The target is dCTP deaminase, dUMP-forming.

Target sequence: MVLSDRTIRELVSAGKIVIDPLNEADIQPASVDLHLDAKFLVFRNSRYPYIDVRQKQDLTELVVIEGDNPFILHPGEFVLASTLERVALPNDIVARLEGKSSLGRLGLLIHSTAGYVDPGWDGHLTMELSNVANLPITLYFGMKIGQLSFLRLSTPADNPYGSQKLSSKYQGQAEPTASRFYKDFER

Starting binder sequence: RPTRAELERRQRRLYRRYKRLRRRARRLLARYPNASPFHRRIIRRIIREVSRYINFVEHLADPSLVNRTNLNRDETEHNDAERLLARVEAEIEQ

Predicted complex (target, then binder):
Amino acid sequence: MVLSDRTIRELVSAGKIVIDPLNEADIQPASVDLHLDAKFLVFRNSRYPYIDVRQKQDLTELVVIEGDNPFILHPGEFVLASTLERVALPNDIVARLEGKSSLGRLGLLIHSTAGYVDPGWDGHLTMELSNVANLPITLYFGMKIGQLSFLRLSTPADNPYGSQKLSSKYQGQAEPTASRFYKDFER
Amino acid sequence: RPTRAELERRQRRLYRRYKRLRRRARRLLARYPNASPFHRRIIRRIIREVSRYINFVEHLADPSLVNRTNLNRDETEHNDAERLLARVEAEIEQ
């Protein structure tokens, strides 16, 4: 069941959903608008000839935009970014991170595969930004970048994100985090 | 903190470096038409990536898009691409 603005407001007031910061103007009828942080992981595309999913590779470099200077996302470029907001979910709520259609119409995709935010998650959300247009796109600290909708589970998750029974890779993250997929081959 | 004029001079110098790198990559691709498909694909990727930066600068109208953070990032990409091209050249010539 998708939560309405009323239920979102109630759960935030009760401390069951954390969205920090949160402005009332960002609460939409069935979602909450989220904003872009200043930190990006930029791929060093010429450092390696290819990505080997089995290897730990130093693929990215942290770039922090200053003040109101734009980050330039070039055509065909893929970067990792983070939400300004910290999000924490209880054990009975999953969230979906969605793009904004106005930005999608400019050729900006904000995720490629992972829109789900698991029950028990606590942290900032990493976005997978792709420019599929033929023109550079300017990105600014604090701009609206996506939205988060919430779904109530039929029952609370037995094993929420970050529990000892799960191999949770990203719990508590405050910055965009590079892939840890190589760890699946270290066992 | 750099001035506007210093940022613009740095951008012009970096733009010229990018053009030279693209020219070098194009010459390498032409010189070795029978290099492996793997090496030739790397060179073509460098040409494409470098060409994106060149095109951006050639059509740049808004001076606010020139800033230290983006210049640092663009210089790192240039230097990485230059090192990769040199490695590929050495491998082809062996």

Every structure and binding outcome here comes from computation, not from experiment.

## Trial 1: Arg45Lys

Arg45Lys, in the binder's second helix, leaves predicted binding essentially unchanged. Lysine keeps arginine's hydrogen bond to the backbone of target Asn45 and also rests against that residue, so either long, positive side chain seems to serve. The starting design remains the current lead.

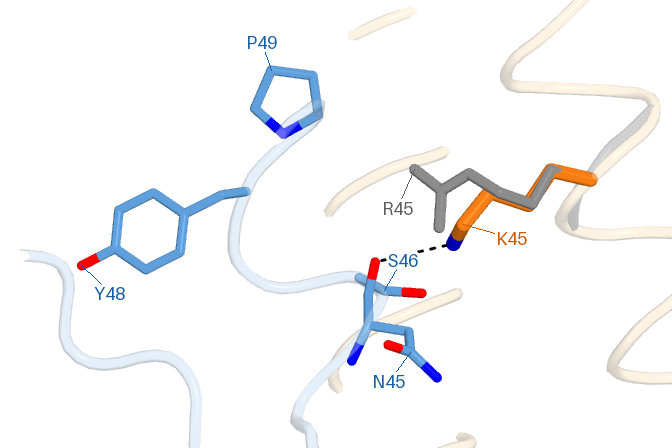
Arg45Lys, with the old side chain gray, the new one orange, and target Asn45, Ser46, Tyr48 and Pro49 blue. In every panel, a dashed line is a polar contact in that particular model; the text counts only contacts that most of the models share.

## Trial 2: Asp80Gln

With Asp80Gln, in the third helix, the design is predicted to bind worse. Aspartate forms a salt bridge with target Arg44 and lies against target Ser46. The variant cannot be placed reliably on the target, so its contacts are unknown, but losing the charge pair is a plausible cause. Asp80 stays.

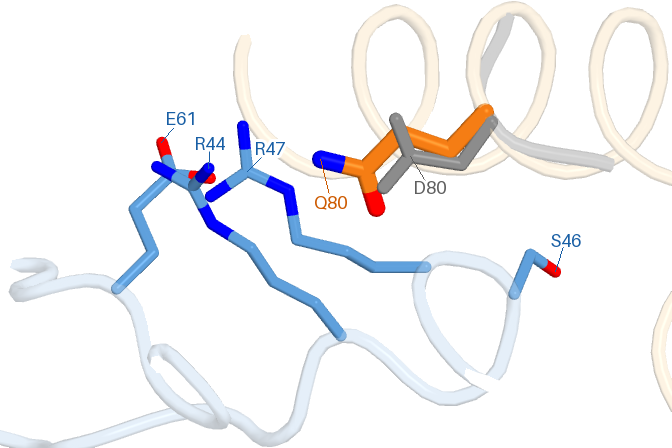
Asp80Gln with target Arg44, Ser46, Arg47 and Glu61.

## Trial 3: Asp74Tyr

Asp74Tyr, also in the third helix, improves predicted binding. Aspartate only grazes target His74, whereas tyrosine sits against it and forms a hydrogen bond to it. The larger aromatic side chain probably spans a gap that aspartate cannot. This design becomes the current lead.

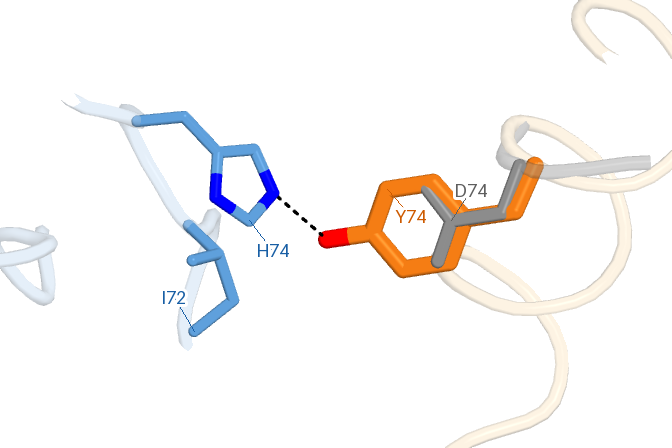
Asp74Tyr with target Ile72 and His74.

## Trial 4: Arg68Glu + Tyr74Asp

Arg68Glu + Tyr74Asp underperforms the current lead in silico. In the third helix, Arg68 has a salt bridge to target Glu66, while glutamate there finds no lasting partner. Restoring Asp74 gives up tyrosine's hold on target His74, which likely explains at least part of the loss. Neither change is kept.

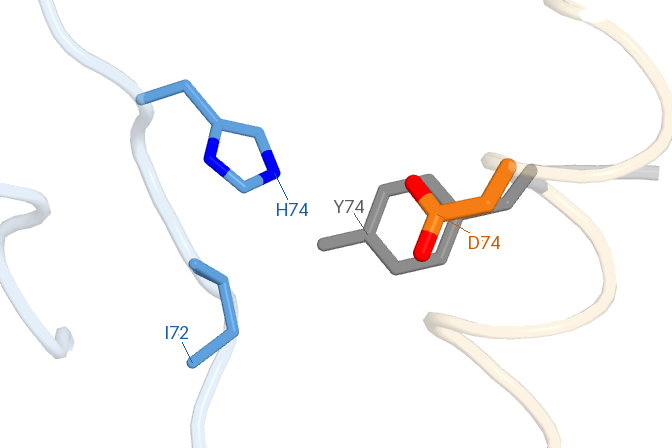
Tyr74Asp with target Ile72 and His74.

## Trial 5: Phe56Gln + Leu65Val

The modelled interface deteriorates sharply with Phe56Gln + Leu65Val. Phe56, in the second helix, covers target Ile72, His74 and Pro136; glutamine retains only the latter two. Leu65, in the following loop, meets target Pro70 and Ile72, but the shorter valine just brushes Pro70. Both changes withdraw nonpolar surface from Ile72, a likely cost that cannot be divided between them. Both are dropped.

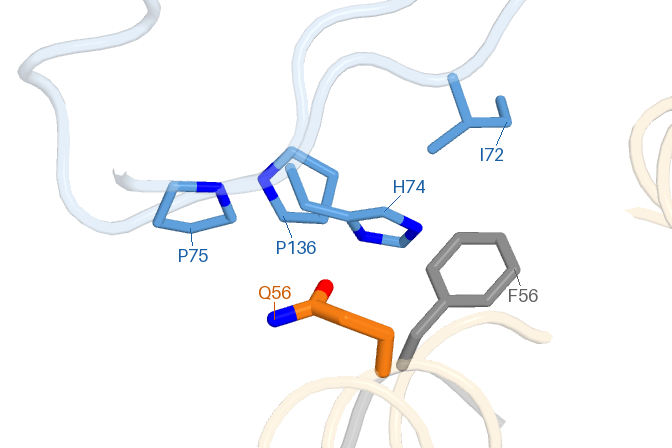
Phe56Gln with target Ile72, His74, Pro75 and Pro136.

## Trial 6: Val57Ala + Thr69Ala

Val57Ala + Thr69Ala is predicted to bind better. Position 57, in the second helix, has no persistent target contact before or after. In the third helix, Thr69 skims target Val63, Val64 and Glu66, and alanine skims Val63, Val64 and Ile65. Binder Thr76 also gains contact with target Glu61. Smaller side chains may let the helices settle differently, though neither change can be credited alone. Both enter the current lead.

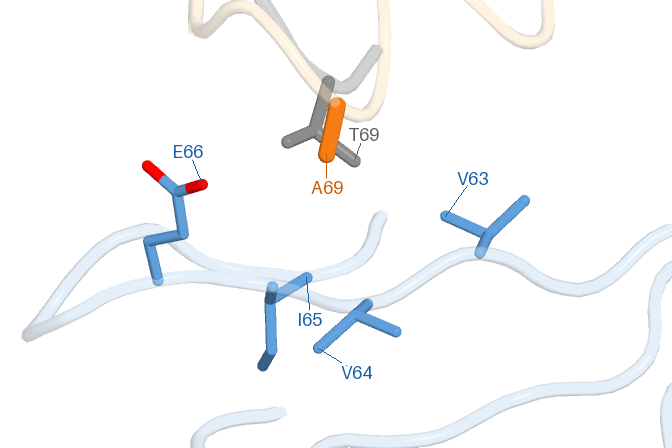
Thr69Ala with target Val63, Val64, Ile65 and Glu66.

## Trial 7: Glu6Gln + Ala61Val

Predicted binding holds about level with Glu6Gln + Ala61Val. Neither position 6, in the first helix, nor position 61, in a loop, engages the target steadily in either form, which fits the result. The current lead stands.

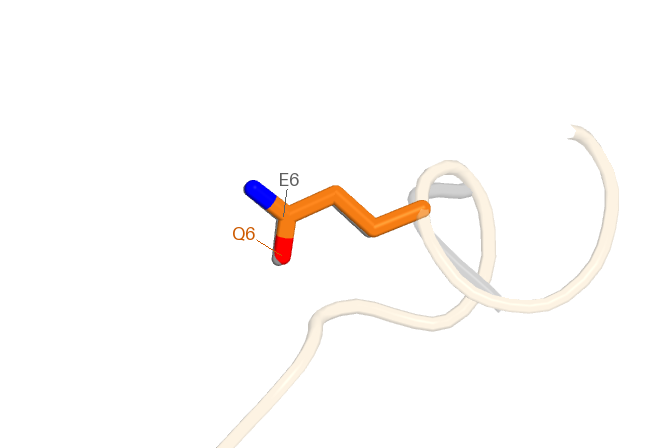
Glu6Gln, with no target residue near enough to draw.

## Trial 8: Arg4Gln + His59Asn

Arg4Gln + His59Asn performs much like the current lead in silico. These positions, in the first and second helices respectively, make no sustained contact with the target before or after. The changes are not carried forward.

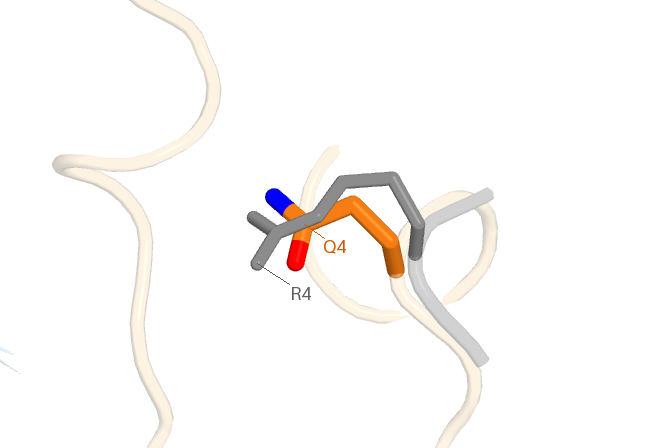
Arg4Gln, with no target residue within drawing range.

## Trial 9: Leu84His

Leu84His makes the design less likely to bind, by the model. Both side chains reach from the third helix to target Ser46, and histidine adds a hydrogen bond to its backbone. The contacts alone do not explain the decline; leucine's nonpolar character or stronger helix preference may matter more than the bond. Leu84 is retained.

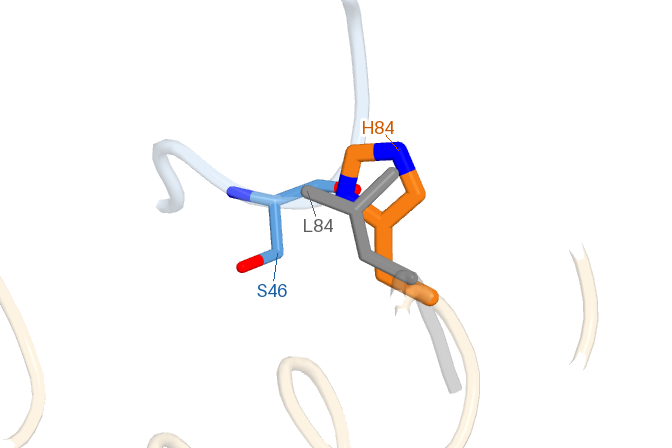
Leu84His with target Ser46.

## Trial 10: Glu49Tyr

Glu49Tyr, in the second helix, makes little difference to predicted binding. Tyrosine leans on target Asn45 as glutamate does. Binder Arg52 gains contact with target His74, and binder Thr76 a hydrogen bond to target Glu61, but binder Arg45 loses its bond to the Asn45 backbone. These shifts may cancel, and the current lead keeps Glu49.

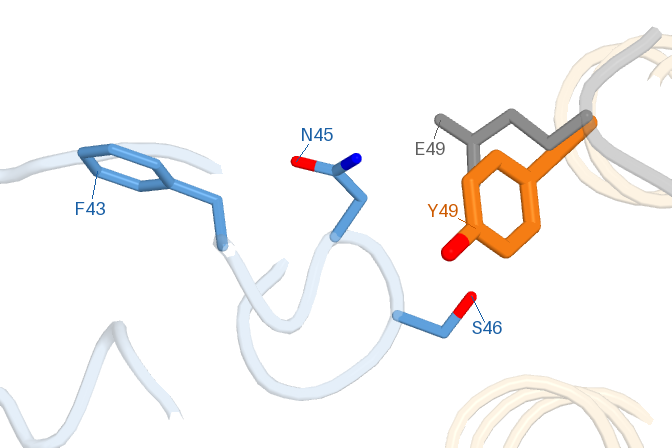
Glu49Tyr with target Phe43, Asn45 and Ser46.

## Trial 11: Arg45Ile + Glu49Arg

Predicted binding is reduced by Arg45Ile + Glu49Arg. Isoleucine loses the hydrogen bond to the backbone of target Asn45 and finds no stable substitute. Arg49 takes up a bond to that backbone and another to target Ser46, so the contacts offer no clear reason for the result. The pair is discarded.

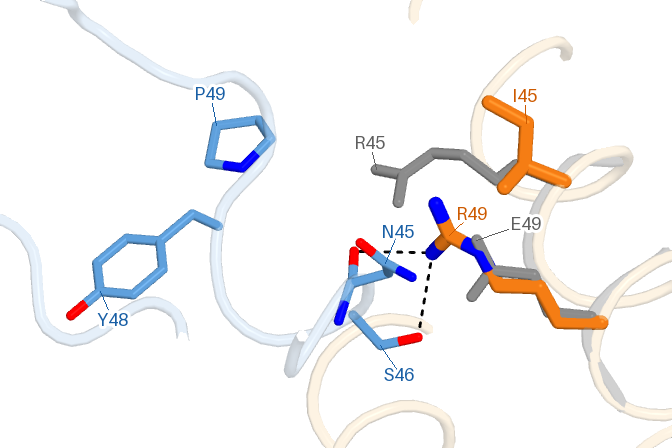
Arg45Ile + Glu49Arg with target Asn45, Ser46, Tyr48 and Pro49.

## Trial 12: Glu8Leu + Glu77Gln

Glu8Leu + Glu77Gln outperforms the current lead in silico. Position 8, in the first helix, has no regular target contact either way. Binder Glu77, in the third helix, lies near the target's own Glu77, whereas neutral glutamine lightly touches that residue and target Val42. Binder Arg52 also gains a hydrogen bond to the backbone of target Pro75, and binder Leu65 regains contact with target Ile72. Relief of charge repulsion is a reasonable explanation, although the changes are not tested separately. Both join the current lead.

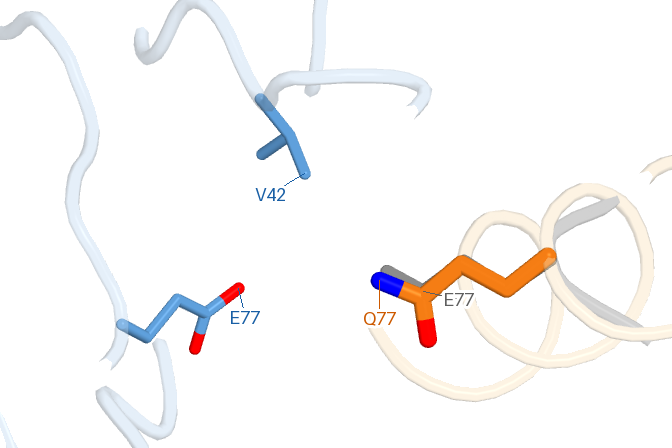
Binder Glu77Gln with target Val42 and Glu77.

## Trial 13: Asn67Phe

The loop change Asn67Phe gives a design predicted to bind worse. Asparagine lies against target Asn69 and hydrogen bonds to the backbone of target Pro70. Phenylalanine contacts both, but its ring cannot supply that bond, and nearby binder Leu65 leaves target Ile72. Asn67 may therefore help position the loop, and it stays.

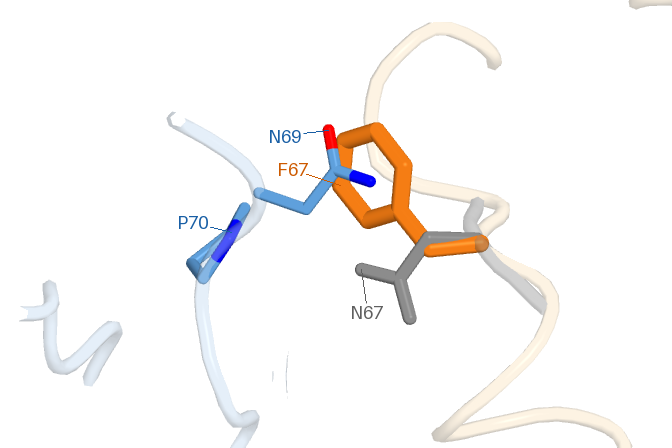
Asn67Phe with target Asn69 and Pro70.

## Trial 14: Ala81Leu

Ala81Leu, in the third helix, greatly reduces predicted binding. Either residue makes only glancing contact with target Ser46, yet binder Leu65 loses target Ile72 and binder Arg73 loses target Val42. The added bulk may disturb how the binder sits on the target. The current lead keeps alanine.

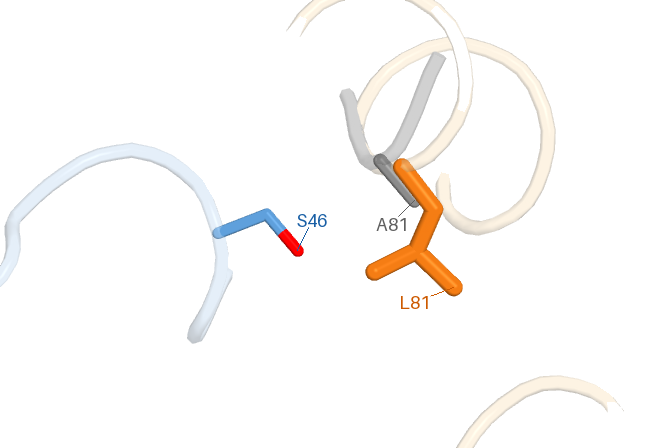
Ala81Leu with target Ser46.

## Trial 15: Arg52Glu

With Arg52Glu, in the second helix, the design is about as likely to bind, by the model. Arginine hydrogen bonds to the backbone of target Pro75 and Gly76. Glutamate instead bonds to target His74 and rests against His74 and Pro75, while binder Leu65 loses target Ile72. The new contacts apparently compensate for the old. Arg52 remains.

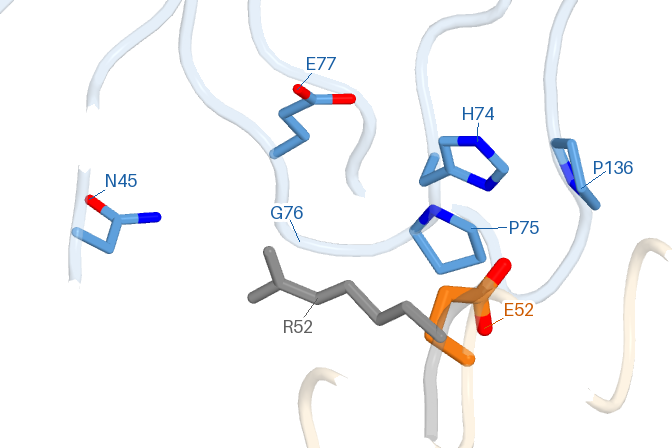
Arg52Glu with target Asn45, His74, Pro75, Gly76, Glu77 and Pro136.

## Trial 16: Phe56Val + Asp80Tyr

Phe56Val + Asp80Tyr underperforms by a wide margin in silico. Valine still reaches target Ile72, His74 and Pro136, though it has less surface to offer. Tyrosine lies against target Arg44 and Arg47 but forfeits the Arg44 salt bridge. Binder Leu65 loses target Ile72, and binder Arg83 no longer sits near the like charge of Arg44. The missing salt bridge and the smaller side chain at position 56 may both contribute. Neither change is kept.

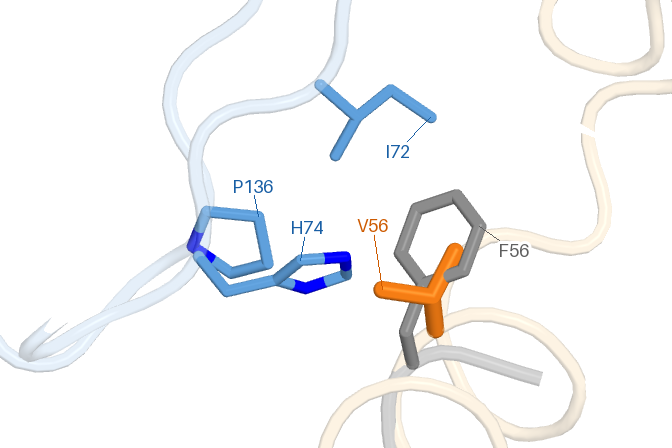
Phe56Val with target Ile72, His74 and Pro136.

## The final design

The best design carries Glu8Leu + Val57Ala + Thr69Ala + Asp74Tyr + Glu77Gln. It is predicted to bind far better than the start, and its interface is modelled with confidence.

Final binder sequence: RPTRAELLRRQRRLYRRYKRLRRRARRLLARYPNASPFHRRIIRRIIREVSRYINFAEHLADPSLVNRANLNRYETQHNDAERLLARVEAEIEQ

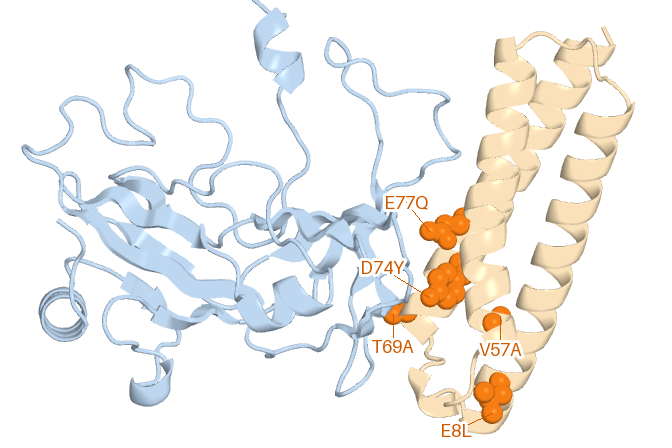
The final complex, with the target pale blue, the binder pale orange and side chains that differ from the start as orange spheres.

The predictions favor a binder that covers target Ile72, His74 and Pro136 with large aromatic or nonpolar side chains: Phe56, Leu65 and Tyr74, which also hydrogen bonds to His74. Around these, they favor a hydrogen bond donor at binder position 67 for the backbone of target Pro70, and an acid at position 80 for target Arg44. Binder Asn70 and Arg73 bond to the target backbone, and Arg73 pairs with target Glu77, though neither is varied.

The predictions also favor a small residue at binder position 81 and leucine over histidine at 84. Alanine at 57 and 69 and a neutral residue at 77 look useful, on the evidence of paired changes only. Positions 45, 49 and 52 tolerate lysine, tyrosine and glutamate respectively. The changes to avoid, by the model, are shrinking the nonpolar cover over target Ile72, removing the charge at binder position 80, and adding bulk at 67 or 81.